Interviewer: Which surface of the target, a bacterial DUF2622 domain-containing protein, does this minibinder cover?

Designer: A sheet face and its edge strand, with an adjoining helix and loops. Every structure, gain, loss and tie here is a computational estimate, not a measurement.

Interviewer: The target sequence is MTNFVTRVELHSATSDDYEALHTHMAAKGFKRTIVGGDGVTYNLPSATYSYVGNATTETVRDAARAAANSTGKSSWIVSTEGLSSWYLPNA

The starting binder, our current lead, is SAYFNFSKPKKVSYDMGDEEDEEGENEEKRDKALKKFAKSMLKDMVKEYKLSKKQIKALRIIIEKSDPAYAVHVLFQVEIAAENGLSPKIVAQ

Predicted complex (target, then binder):
Amino acid sequence: MTNFVTRVELHSATSDDYEALHTHMAAKGFKRTIVGGDGVTYNLPSATYSYVGNATTETVRDAARAAANSTGKSSWIVSTEGLSSWYLPNA
Amino acid sequence: SAYFNFSKPKKVSYDMGDEEDEEGENEEKRDKALKKFAKSMLKDMVKEYKLSKKQIKALRIIIEKSDPAYAVHVLFQVEIAAENGLSPKIVAQ
Repeated sequence: MTNFVTRVELHSATSDDYEALHTHMAAKGFKRTIVGGDGVTYNLPSATYSYVGNATTETVRDAARAAANSTGKSSWIVSTEGLSSWYLPNA
Repeated sequence: SAYFNFSKPKKVSYDMGDEEDEEGENEEKRDKALKKFAKSMLKDMVKEYKLSKKQIKALRIIIEKSDPAYAVHVLFQVEIAAENGLSPKIVAQ
């Protein structure tokens, strides 16, 4: 199981478009929270999603691409692997 | 004293839409794209959160002077901290 953090930046988008994005991303298994190294669940920024699974960053990126395309808006997508050792100042 | 662990990310992939990001075939093209992501992330963070002028300046230096994949990684971590009401100490050098 590998942790991923993905940003989907929609362009020329309304808040309704981002709400639709959230639904499409959830259907692909993305979450809007992340569990830190301290075991605490943190909220993710509105354009940011987490994914946990047996995958590559390319597979995760492509799943996010499909979700973003479902909104009908153009978008930029970046996915990272390896946020397992981060922690926040108060954790 | 609080700090982030800014280790190098293991893997980064991106998709900017049509053709230009189809393959990260050369490092220069990939670095350019990732730098655009980092700049866009910082712009949104400045708009959404109350980052200090010191924090903003440090992030700009990281974007300009560091490996772009590392810069994107740092921006993700700082933005998550800000969303949760935390104020991370950021050292550019």

Candidate A2G+A81S changes binder residues that graze target P89 and L88, respectively. Is it predicted to outperform the lead?

Designer: No, it is on par. Both replacements remain peripheral, which probably leaves little at stake.

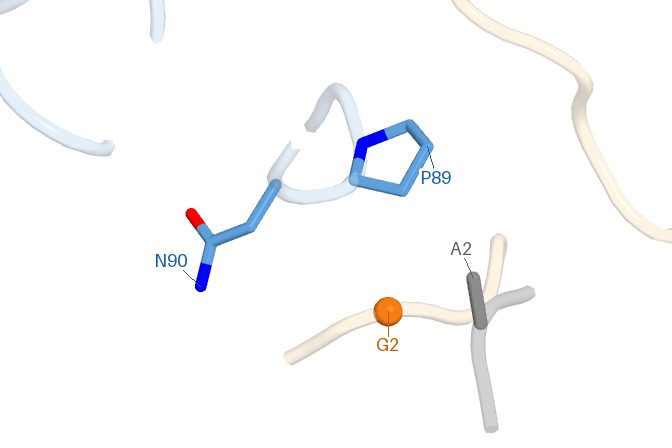
A2G near target P89 and N90, with the old side chain gray, the new orange and target residues blue. These views use one predicted model apiece and draw its polar contacts as dashes; some don't hold up in repeat predictions, and the text doesn't count them.

Interviewer: In N5I+Y14F, loop residue N5 brushes target Y87, and strand residue Y14 rests on target V78. Does the modelled complex tighten or loosen?

Designer: Neither. I5 stays marginal and F14 still meets V78, so the tyrosine hydroxyl seems dispensable.

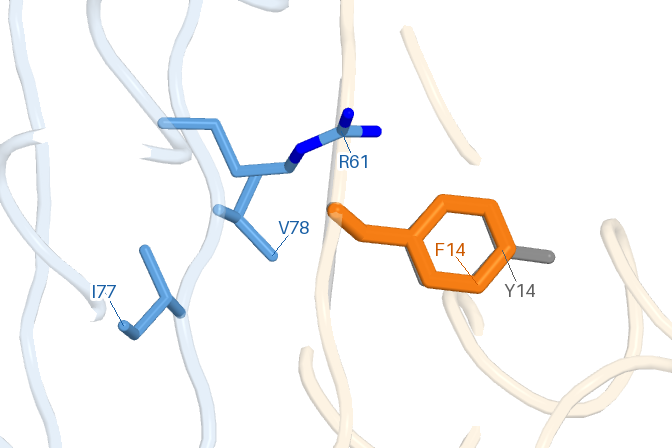
Y14F with target R61, I77 and V78.

Interviewer: N5F+K11Q also replaces a lysine that lies against target T57, salt-bridges E58 and pairs backbones with E81. What is the predicted net effect?

Designer: None. F5 finds no stable contact. Q11 loses the salt bridge but keeps the packing and its backbone bond, suggesting the charge is optional.

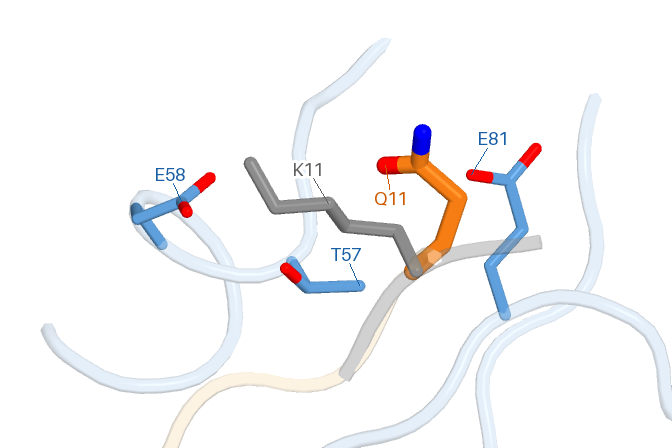
K11Q with target T57, E58 and E81.

Interviewer: V72 skims target V78 and T80, while L86 sits on target L88 and P89. Would V72T+L86Q be expected to raise or lower binding?

Designer: Probably neither. T72 still skims V78 and Q86 covers the same pair, so both sites appear to tolerate polarity.

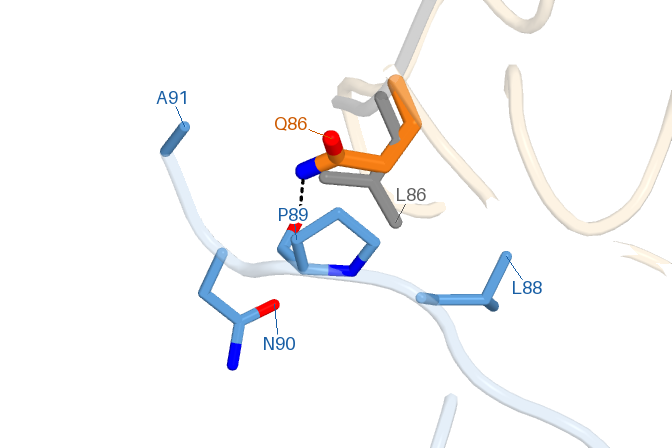
L86Q with target L88, P89, N90 and A91.

Interviewer: F37, in the first helix, lies across target W76, I77 and V78, and Y49 grazes target P45. Does F37W+Y49N beat the lead in the predictions?

Designer: No, it falls far behind. W37 reaches target R7 and hydrogen-bonds to E9, while N49 loses touch. Binder S40 loses its bond to E9, and binder S13 one to T57. The larger ring may disturb the fit, though neither mutation is isolated.

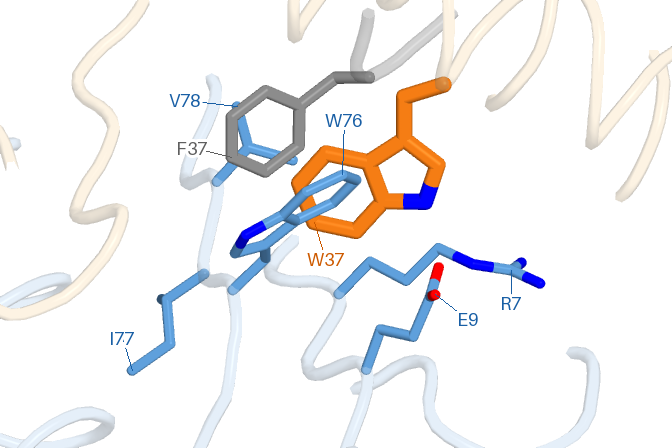
F37W with target R7, E9, W76, I77 and V78.

Interviewer: Strand residue V12 contacts target T80, and E79, in the third helix, contacts target P45. Does V12F+E79R tighten or loosen the modelled complex?

Designer: It loosens it. Both contacts survive, but R79 puts positive charge beside target R7. Repulsion is plausible, although the bulkier F12 could contribute.

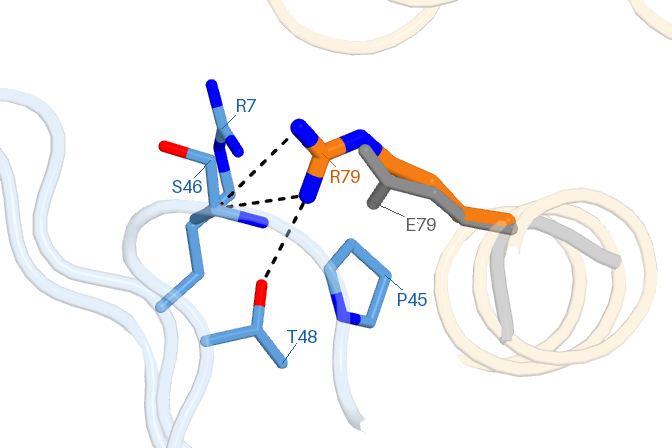
E79R with target R7, P45, S46 and T48.

Interviewer: L34A+F37Y changes that phenylalanine again, plus a leucine just touching target V78. What is the computed net effect?

Designer: A large loss. A34 loses contact, Y37 hydrogen-bonds to target R7, and binder S13 loses its bonds to T57. Both replacements at 37 add size and a polar group, which may suit this site poorly, but each has a companion mutation.

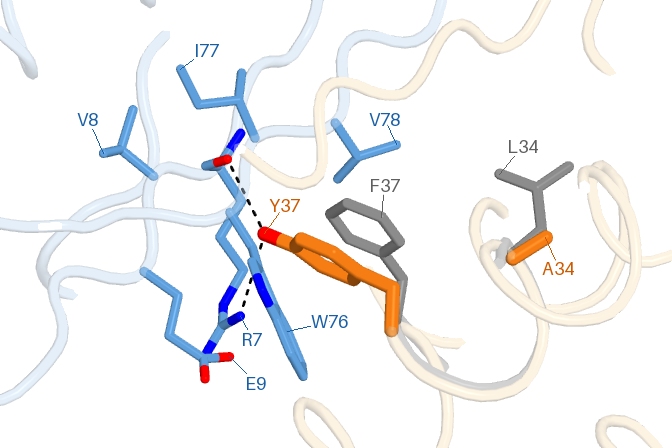
F37Y and L34A with target R7, E9, W76, I77 and V78.

Interviewer: G17 lightly touches target R65 and S75. F76, in the third helix, covers target V5, T6, R7, T48, V78 and T80. Should G17Y+F76R raise or lower predicted binding?

Designer: Lower it sharply, and the binder can't be placed reliably. Arginine on a partly hydrophobic patch beside target R7 is a likely culprit, though Y17 may share the blame.

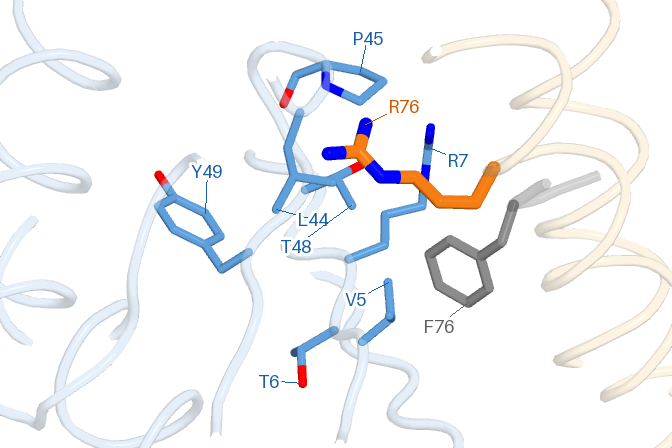
F76R, overlaid on the earlier design's pose, with target V5, R7 and T48.

Interviewer: Y3 brushes target Y87 and P89, and Y49 brushes P45. Is Y3V+Y49R predicted to outperform the lead?

Designer: No, they are level. V3 gains a backbone bond with target L88, and R49 stays marginal. Neither ring appears essential.

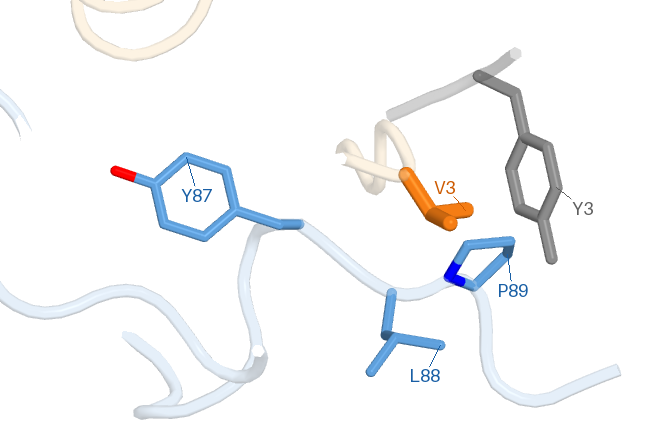
Y3V, with the old binder overlaid on the new pose, beside target Y87, L88 and P89.

Interviewer: In S13V+G17P, the strand serine hydrogen-bonds to target T57, touches E58 and pairs backbones with S79, while the glycine grazes R65. Is the modelled complex tighter or looser?

Designer: Tighter, so this becomes the current lead. V13 gives up the T57 hydrogen bonds but keeps the pairing and nestles against target T57, E58 and R61. P17 settles on R65. Valine favors strands and proline stiffens loops, so either could help.

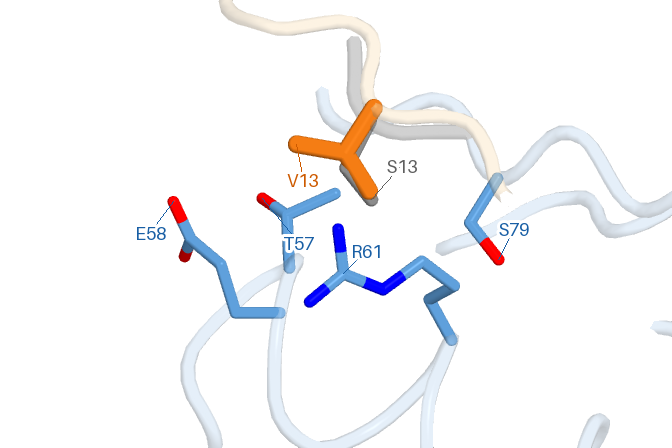
S13V with target T57, E58, R61 and S79.

Interviewer: In this lead, A2 skims the target's tail around P89, and F76 covers target V5, R7, V78 and T80. What is the predicted net effect of A2P+F76M?

Designer: A gain, and both mutations carry forward. P2 rests on target Y87, and M76 keeps the ring's partners. Flexible, nonpolar methionine may fit the sheet better, or the added proline contact may be responsible.

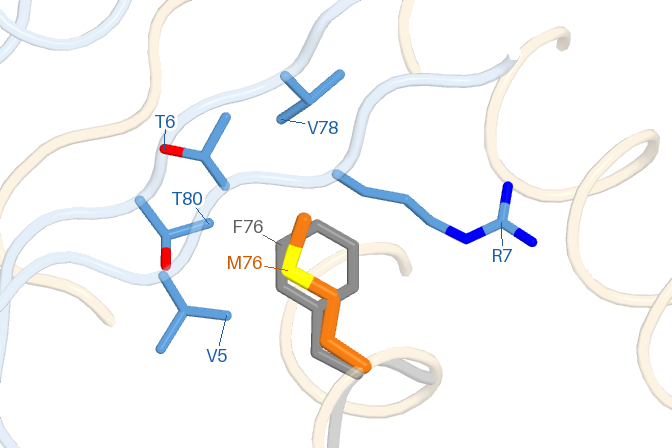
F76M with target V5, R7, V78 and T80.

Interviewer: N5 now grazes target S85, and L86 grazes target Y42. Would N5Y+L86I be expected to raise or lower binding?

Designer: Most likely neither. Y5 and I86 make only glancing contacts. Binder D18 gains a hydrogen bond to target W76, without evident benefit.

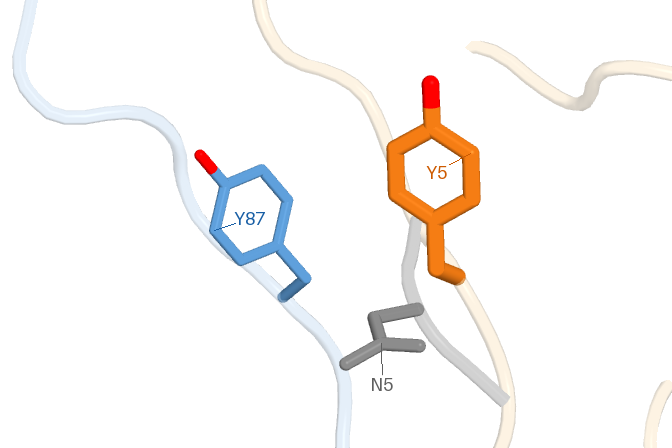
N5Y with target Y87.

Interviewer: N5Y+E25L adds a change at a loop glutamate with no lasting target contact. Does it beat the lead in the model?

Designer: No, it ties. Y5 brushes target S85 and Y87, and L25 stays uninvolved, so the added hydrophobic surface presumably has little to bury against.

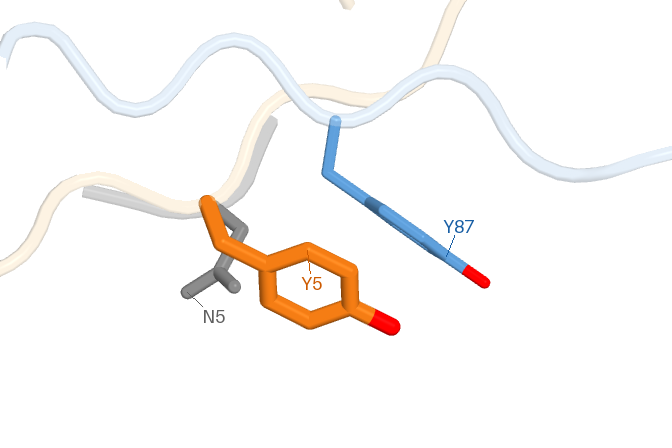
N5Y beside target Y87.

Interviewer: N5Y+V72I instead enlarges a valine now resting on target V78. Does the modelled complex tighten or loosen?

Designer: Neither. Y5 remains marginal. I72 keeps V78 while binder L34 and M76 lose it, perhaps just trading contacts.

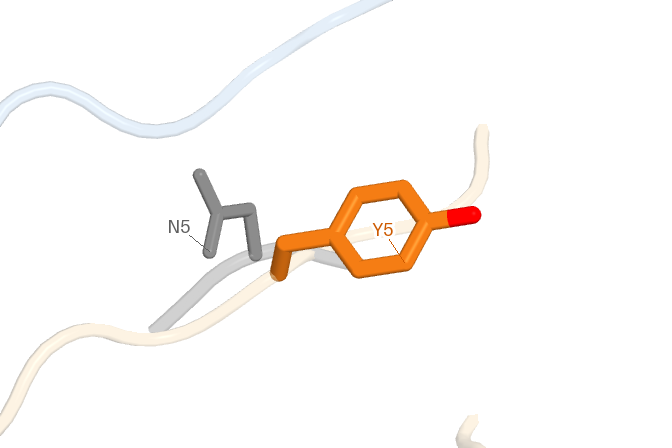
N5Y, with no target residue close enough to draw.

Interviewer: K11 still salt-bridges target E58, and helical E83 lies along target N43, L44 and P45. What is the computed net effect of K11R+E83T?

Designer: No real change. R11 preserves the lysine's contacts, and the shorter T83 loses only L44, apparently at little cost.

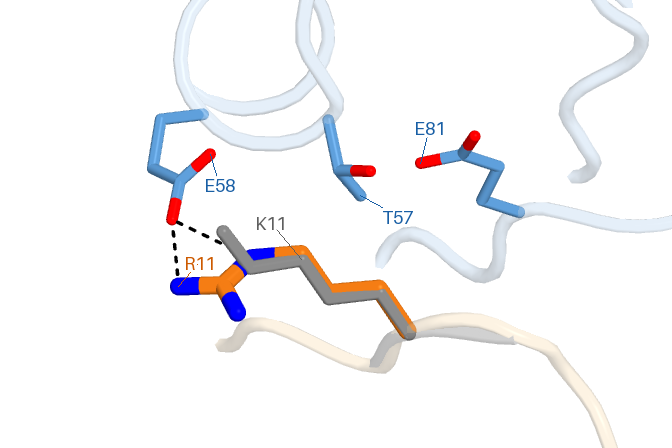
K11R with target T57, E58 and E81.

Interviewer: Loop residue E19 skims target W76. E79 touches target P45 and now salt-bridges R7. Should E19Y+E79P raise or lower predicted binding?

Designer: Lower it, most likely. Y19 stays marginal, while P79 keeps P45 but loses the salt bridge and may strain its helix. Both candidates that remove this glutamate do worse, suggesting its charge helps, though neither changes it alone.

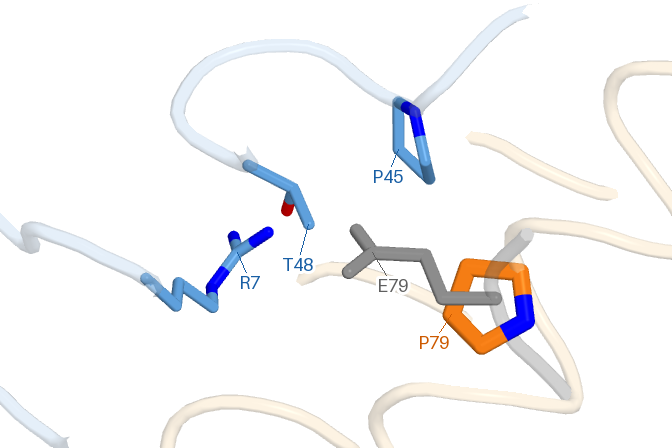
E79P with target R7, P45 and T48.

Interviewer: Which design comes out best overall?

Designer: The one carrying A2P+S13V+G17P+F76M, with a confidently modelled interface and better predicted binding than the start: SPYFNFSKPKKVVYDMPDEEDEEGENEEKRDKALKKFAKSMLKDMVKEYKLSKKQIKALRIIIEKSDPAYAVHVLMQVEIAAENGLSPKIVAQ

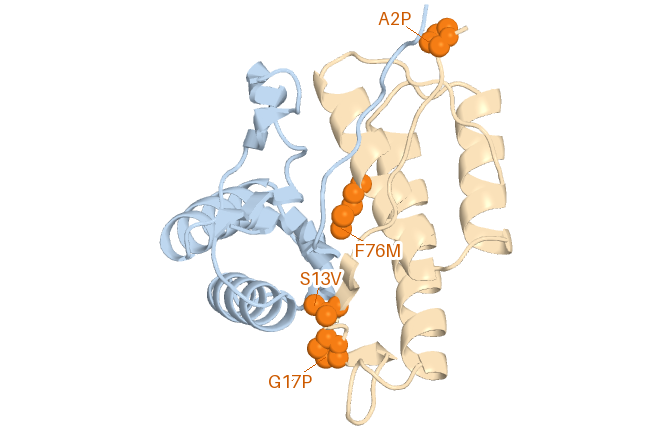
The final complex, target pale blue and binder pale orange, with changed side chains as orange spheres.

Interviewer: What does this target want from a binder?

Designer: The predictions favor a strand, binder positions 10 to 15, paired with target I77, S79 and E81, with valine at 13 against the target helix and proline at 17 on R65. On the sheet face they favor nonpolar side chains, phenylalanine at 37 and methionine at 76, alongside proline at 2 on target Y87. Binder D44 and E79 complement target R7, and D15 complements R65, although only E79 is varied.

Binder positions 5, 11, 72 and 86 look tolerant. The predictions argue against arginine at 76 or 79, proline at 79, and larger rings with polar groups at 37, even when they add hydrogen bonds. Since mutations come in pairs, each single-residue preference remains an inference.